Fitting a nanobody to a DUF4348 domain-containing protein

How do you cover a greasy surface without stranding the charged groups beside it? That is the problem posed by our target, a DUF4348 domain-containing protein from Prolixibacter. Its strands and loops set aromatic and aliphatic side chains among aspartates and exposed backbone, and polar groups that lose water generally need new partners.

The target sequence: MGLLWLGLPGCHTKKEAVNASKTGQEETVTTKSKNKTVEDFDQFYNRFHADSTFQMSRLRFPIEGASVDVDGTEKWTKQNWLIMKTKIYDIDTTQYKVTYHKTPTEFTQHVWLPDTGFSSQIRFELVGKKWYLVYCLDENL

The starting nanobody: QLQLVESGGGLVQAGGSMRLSCAASRNIRGFLTGWHRQAPGKQRELVAKIFRGITDYADSVKGRFTISRDNTKNTVYLQMNSLKVEDTAVYYCAADTPLNPGPYWGQGTQVTVSS

The two are predicted to dock like this:
């Protein structure tokens, strides 16, 4: 096995949102009001990974996709959900391959370990005025 | 959630042996698991990892250290033989998946090798 796996994944990351919204500041009495009715994805995404109660409130059950391993397939439930703590931007890309795509209403991310059956695919969608996780495929084949 | 608790560290003479254990608070079947260490003033480094029975080791420990895993006990082990003073470090258990790739870490256990 020629792959080296680094032990300190992702403490530093380039924050490379394809298109990040500005937050908070003055520009901005109207900026405080800018998109006041539609939740900003970057603020949602940061909070999603920082606050487990908030994360659970933004899982839109039934979540499409499944947890798949060599023993079988399980649909997602509140009981089997493991809290996500690492933003895509904080992942150690010398170990994991990472892609993502952001639109005004959808954010998808794909993380995998090369040459293995280990991967995750997640989609967030704007549902009404709030962002939710709606799809998660976790493969451990 | 997943908590990792290391045990088995302590003081050992050079040439000796020690076994570290890492108890997981839940089933770790779908996790990539391993051991890392951090010596004073140095960066944390991978020591060994195990995934689906496939093991990988840092060059500095090959032939001396053995990683293993017992999924029925949700425990990862590191058997350390022929210990050297330069093996002195805090040893950390780690577990990750592509869904949770910033690894879960244990609190660490100190290993001190004296000559």
């Amino acid at each position: 096995m020629g792959l080296l796996w680094l032990g300190l994944p992702g403490c530093h990351t380039k924050k490379e949102a394809v298109n990040a919204s500005k937050t908070g500041q003055e520009e901005t009495v109207t900026t405080k009001s800018k998109n006041k009715t539609v939740e900003d994805f970057d603020q949602f995404y940061n909070r999603f990974h920082a606050d487990s109660t908030f994360q659970m409130s933004r899982l839109r059950f039934p979540i499409e996709g499944a947890s798949v391993d060599v023993d079988g397939t399980e649909k997602w439930t509140k009981q089997n959900w493991l809290i996500m703590k690492t933003k895509i931007y904080d992942i150690d890309t010398t170990q994991y391959k990472v892609t993502y795509h952001k639109t005004p209403t959808e954010f998808t991310q794909h993380v995998w370990l090369p040459d293995t059956g280990f991967s995750s695919q997640i989609r967030f969608e704007l549902v009404g005025k709030k962002w939710y996780l709606v799809y998660c495929l976790d493969e451990n084949l | 959630q997943l908590q990792l608790v290391e045990s088995g560290g302590g003081l050992v003479q050079a040439g000796g042996s020690m076994r570290l254990s890492c108890a997981a608070s839940r089933n770790i079947r779908g996790f990539l698991t391993g051991w890392h260490r951090q010596a004073p003033g140095k960066q944390r480094e991978l020591v060994a990892k195990i995934f689906r029975g496939i093991t990988d080791y840092a060059d500095s420990v090959k032939g001396r250290f053995t990683i293993s895993r017992d999924n029925t006990k949700n425990t990862v082990y590191l058997q350390m033989n022929s210990l050297k003073v330069e093996d002195t470090a805090v040893y950390y258990c780690a577990a990750d998946t592509p869904l949770n790739p910033g690894p879960y870490w244990g609190q660490g256990t100190q290993v001190t090798v004296s000559s």

All structures and outcomes here are computed, with no measured affinities behind them. Numbering runs sequentially along each chain, without an antibody scheme.

At the start, the binder's CDR3 lays P98, L99 and P101 across the target's strands and neighbouring loops. CDR1 reaches target D71, L82 and F118, and CDR2 also meets F118. Each trial mutates the best design so far, and only improvements carry forward.

1. We begin with I54L in CDR2, where the isoleucine has no lasting contact with the target. Binding-wise, the variant is predicted to be impaired. Leucine finds no steady partner either, but the pose shifts and binder R52 leaves target L141. The contacts do not explain why so mild a swap matters.

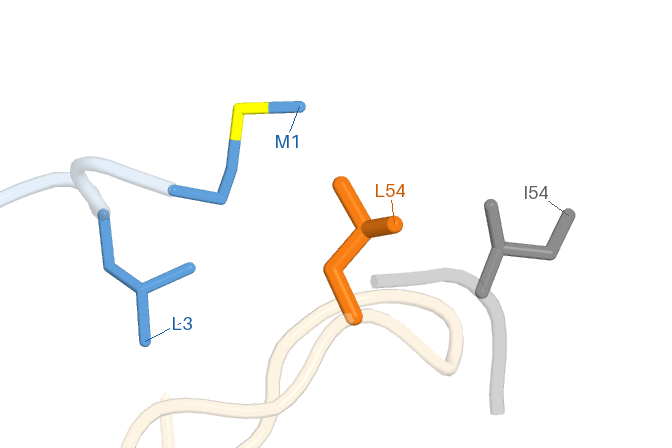
I54L near target M1 and L3, with the old side chain gray, the new one orange and target residues blue. In every panel, a dashed line is a polar contact in that particular model; the text goes by what most predictions agree on, which may be fewer bonds.

2. In CDR3, the backbone of G102 hydrogen-bonds to target T86. Introduce G102L and what you get is a steep decline in predicted binding. No reliable pose emerges, so we can only suspect that the loop needs glycine's compactness or backbone freedom.

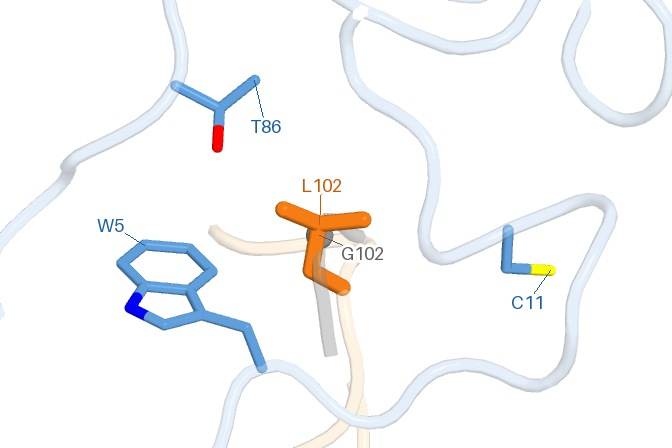
G102L with target W5, C11 and T86.

3. D96E lengthens a CDR3 side chain that hydrogen-bonds to target Y96. Given this mutation, the variant is expected to bind about as well as the start, so aspartate stays. Glutamate preserves the bond in a shifted pose, suggesting that either acid can serve.

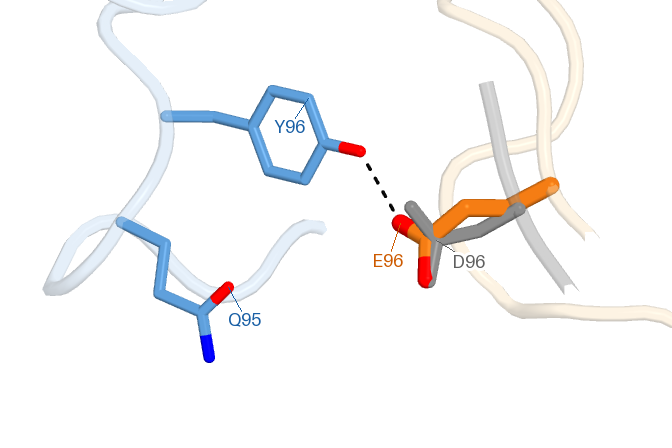
D96E with target Q95 and Y96.

4. F51L replaces a CDR2 ring resting against target T116 and F118. Predicted binding is improved, and this becomes the best design so far. Leucine keeps only the F118 contact, and the pose shifts. Perhaps the smaller side chain lets the binder settle more comfortably.

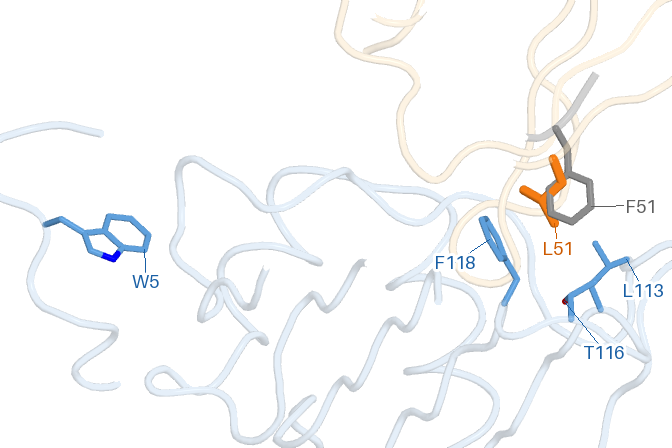
F51L with target W5, L113, T116 and F118.

5. R52S and P101Q come together. In CDR2, R52 now touches target V70 and F118, while CDR3's P101 lies against target T86, I91 and Y96. Introduce both and modelled binding drops sharply. The binder sits differently, its serine grazing target L113 and T116 and its glutamine meeting target K85. Either mutation could be responsible.

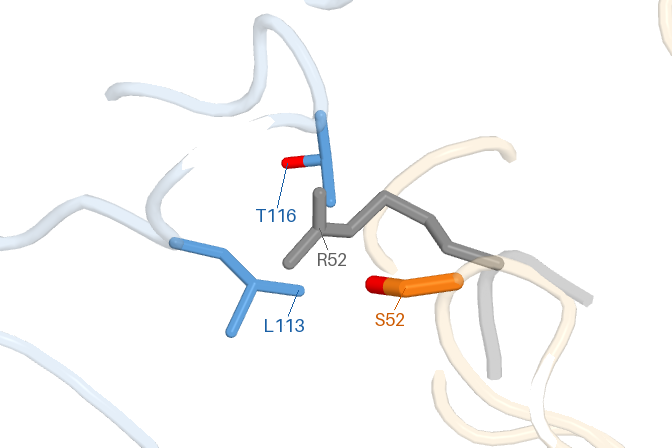
R52S with target L113 and T116, the old binder laid onto the new pose.

6. G102Y puts a ring on the CDR3 residue whose backbone bonds to target T86. The variant is expected to fall short of the best design so far. Tyrosine leans on T86, but that hydrogen bond disappears, as do contacts with target Y96. Since the smaller leucine fares worse, backbone geometry may matter more than bulk alone.

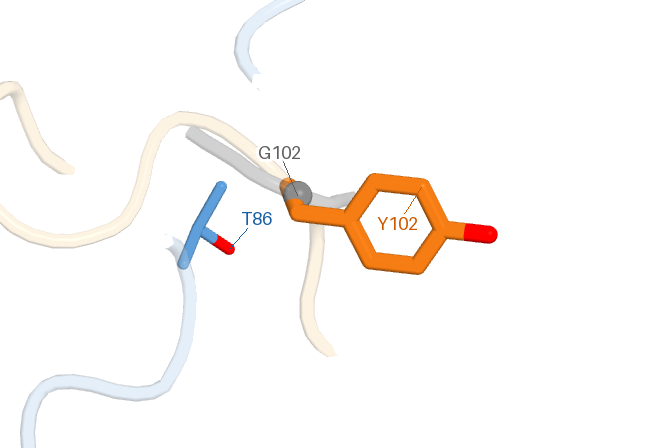
G102Y with target T86.

7. P98L alters a CDR3 proline that touches target Y96, V111, F118, S119 and S120, with a backbone hydrogen bond to S120. Binding-wise, the prediction is an impaired variant. In a different pose, leucine meets target T13, I91, Y96 and F118, and its backbone bonds to T86. Proline's ring probably helps position the loop.

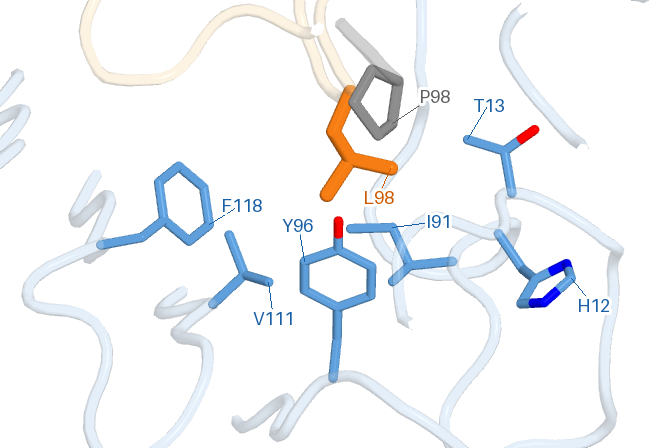
P98L with target T13, I91, Y96 and F118, the old binder laid onto the new pose.

8. Now take I54R with L99R. Binder I54 has no steady partner, while L99 in CDR3 lies among target M84, S120, I122, C136 and D138. Introduce the pair and you get an improvement in predicted binding, so both carry forward. R99 touches target W81, M84 and I122, forms a salt bridge with D138 and hydrogen-bonds to the L82 backbone. R54 only brushes target D115 and T116. R99 looks the likelier contributor, pairing a greasy stem with a charged tip, but this trial cannot separate the two.

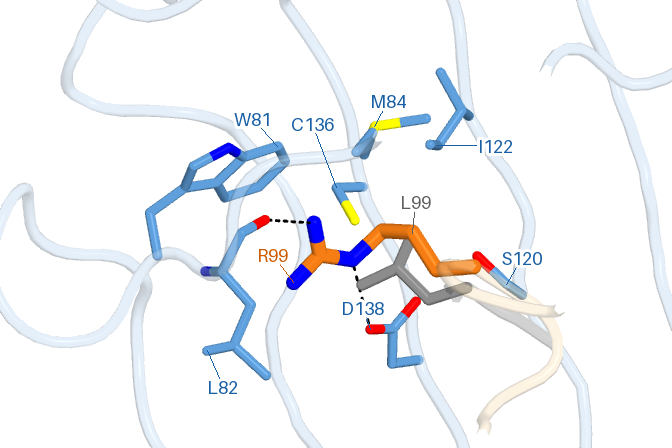
L99R with target W81, L82, M84, I122 and D138.

9. Y104V trims a CDR3 tyrosine that by now only skims target L82 and I83. The variant is expected to roughly equal the best design so far, and is not kept. Valine makes no lasting contact, while binder N100 gains hydrogen bonds to the target backbone at I83 and K85. The ring appears dispensable.

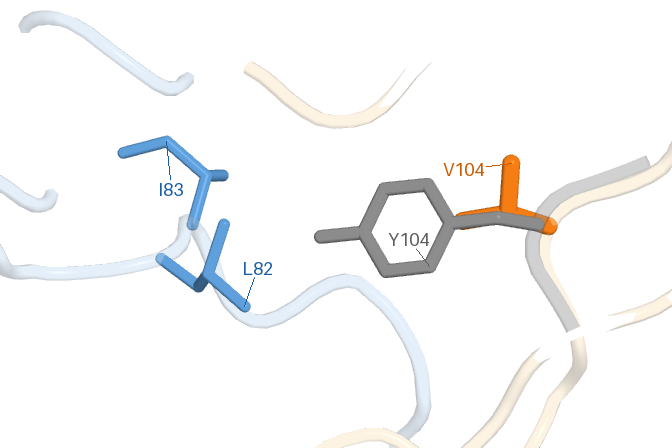
Y104V with target L82 and I83.

10. P98A shrinks the proline seated against target Y96, V111, F118, S119 and S120. Computed binding is impaired. Alanine loses Y96 and V111, the pose shifts, and binder R29 gives up its salt bridge to target D71. A methyl group seems unable to replace the ring's shape and stiffness.

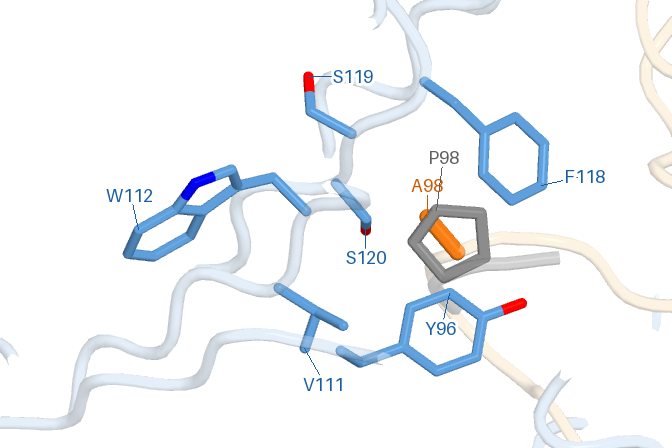
P98A with target Y96, V111, F118, S119 and S120.

11. P98L returns at that same seat, now with R54 and R99 in the binder. Introduce it here and you get a large decline in predicted binding. Leucine reaches target W112 and L113 but leaves S120, and the hydrogen bonds from binder K49 and D96 to target Q95 and Y96 vanish. With smaller and larger replacements both losing, proline's particular shape seems to count.

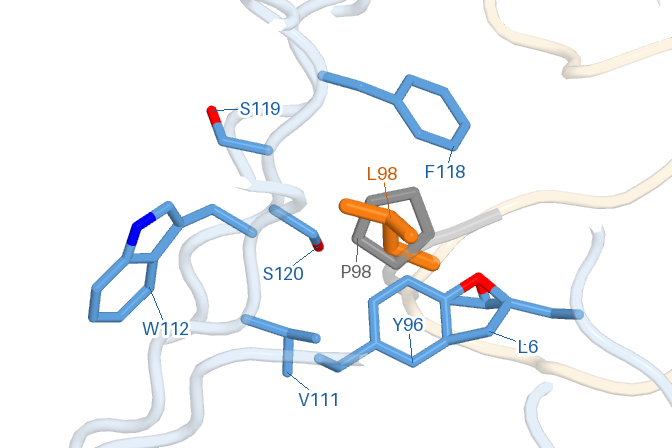
P98L with target Y96, V111, W112, F118 and S120.

12. R29Y removes a CDR1 arginine that forms a salt bridge with target D71 and bonds through its backbone to target N140. Expected binding is about level with the best design so far, so arginine stays. Tyrosine hardly reaches D71, but the backbone of binder G30 picks up N140, which may compensate.

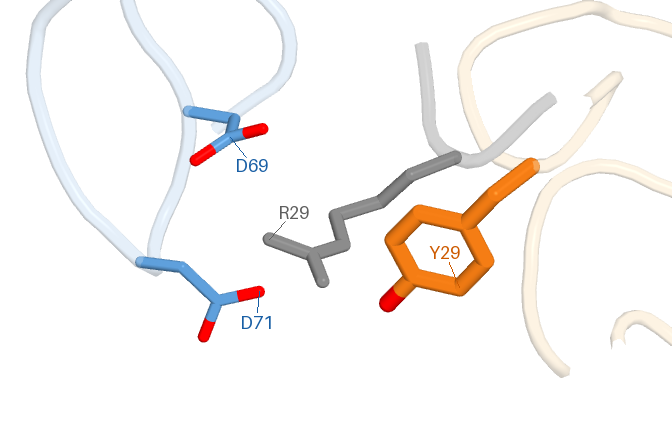
R29Y with target D69 and D71.

13. P98A and R99L together change the proline against target Y96 and F118 and the arginine paired with target D138. Binding-wise, the variant is modelled as impaired. Alanine again loses target Y96 and V111. Leucine still touches target I122 and D138, but without the salt bridge or the bond to L82. P98A loses on its own, so the cost of R99L remains uncertain.

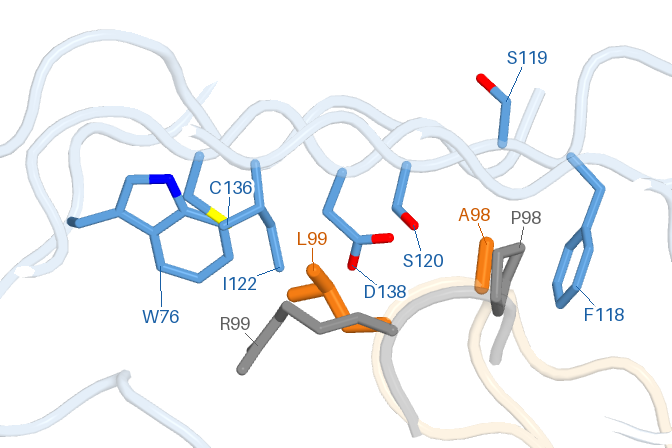
R99L and P98A with target F118, S120, I122, C136 and D138.

14. Binder L51 rests on target F118. Introduce its isomer, through L51I, and predicted binding declines. Isoleucine still meets F118, but binder L32 and T97 lose touch with that ring. Branching nearer the backbone may disturb the cluster, which seems to suit leucine better than either isoleucine or phenylalanine.

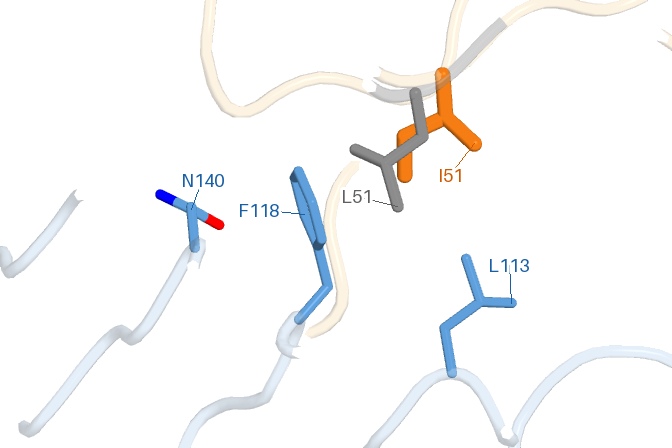
L51I with target L113, F118 and N140.

15. R99E reverses the charge that pairs with target D138 and bonds to the L82 backbone. Given this mutation, the variant is expected to fall far short of the best design so far. Glutamate loses both interactions and puts its negative charge beside that of D138. Repulsion is a likely cause.

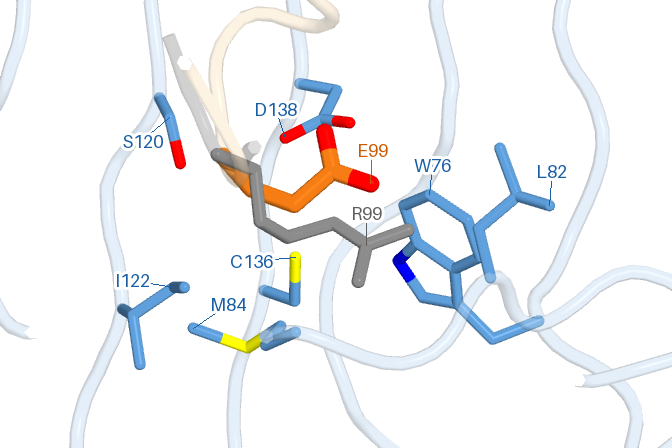
R99E with target L82, M84, I122 and D138.

16. L32F enlarges a CDR1 side chain lying against target F118. Predicted binding is impaired. Phenylalanine keeps F118 and adds target L113, but binder T97 comes off F118 and binder K49 loses its bond to target Q95. The extra bulk may displace its neighbours.

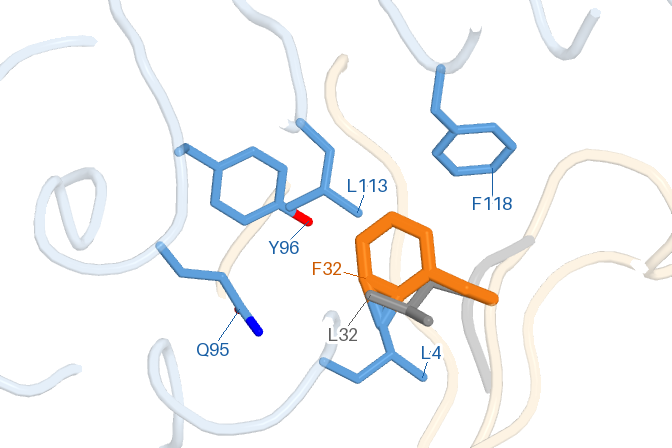
L32F with target Q95, Y96, L113 and F118.

17. In CDR1, G30 makes only glancing contact with target F118 and N140. Introduce G30N and what you get is an improvement in predicted binding, so the mutation is kept. Asparagine nestles against target D69 and N140 and hydrogen-bonds to both. Its amide, both donor and acceptor, probably satisfies polar groups that glycine leaves largely unattended.

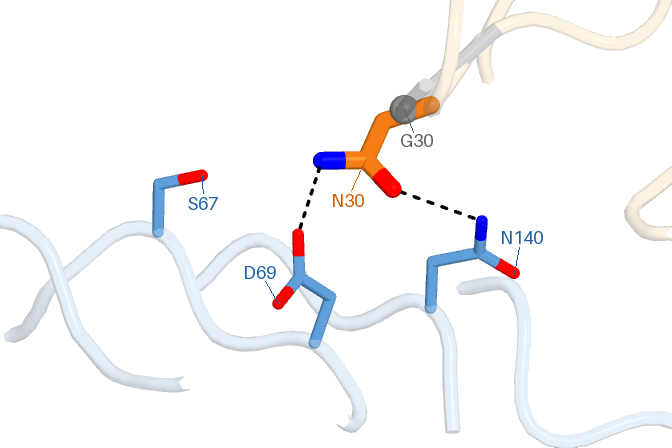
G30N with target S67, D69 and N140.

The best design overall carries G30N, F51L, I54R and L99R. It is predicted to bind far better than the start, with a confidently modelled interface.

Its sequence: QLQLVESGGGLVQAGGSMRLSCAASRNIRNFLTGWHRQAPGKQRELVAKILRGRTDYADSVKGRFTISRDNTKNTVYLQMNSLKVEDTAVYYCAADTPRNPGPYWGQGTQVTVSS

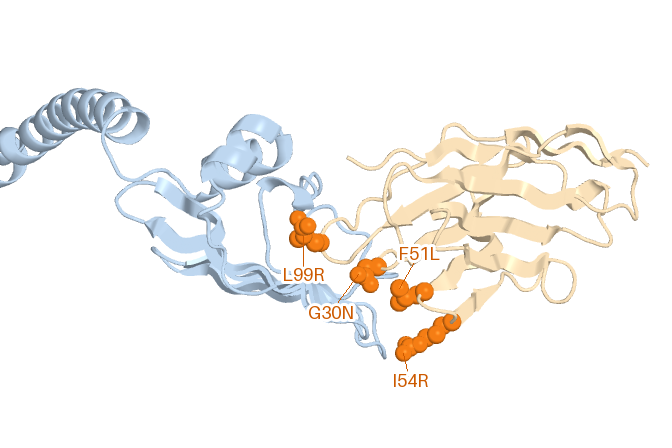
The final complex, with the target pale blue, the binder pale orange and side chains that differ from the start as orange spheres.

So what does this target want? The predictions favor a CDR3 with proline at 98 against target Y96, V111 and F118, glycine at 102 bonding to target T86, and arginine at 99 pairing with target D138. Either acid serves at binder position 96. Binder P101, R52 and R54 belong to the best design, though their separate contributions are untested.

Around target F118, the predictions favor leucines at binder positions 32 and 51, and beside target D69 and N140, an asparagine at 30. Binder positions 29 and 104 look more forgiving, even though R29 ends up in a salt bridge with target D69.

In the binder, they argue against a negative charge at 99, bulky side chains at 102, alanine or leucine at 98, leucine at 54, phenylalanine at 32, and phenylalanine or isoleucine at 51. The favored binder covers the greasy patch with modest side chains and gives the polar groups around it matching partners.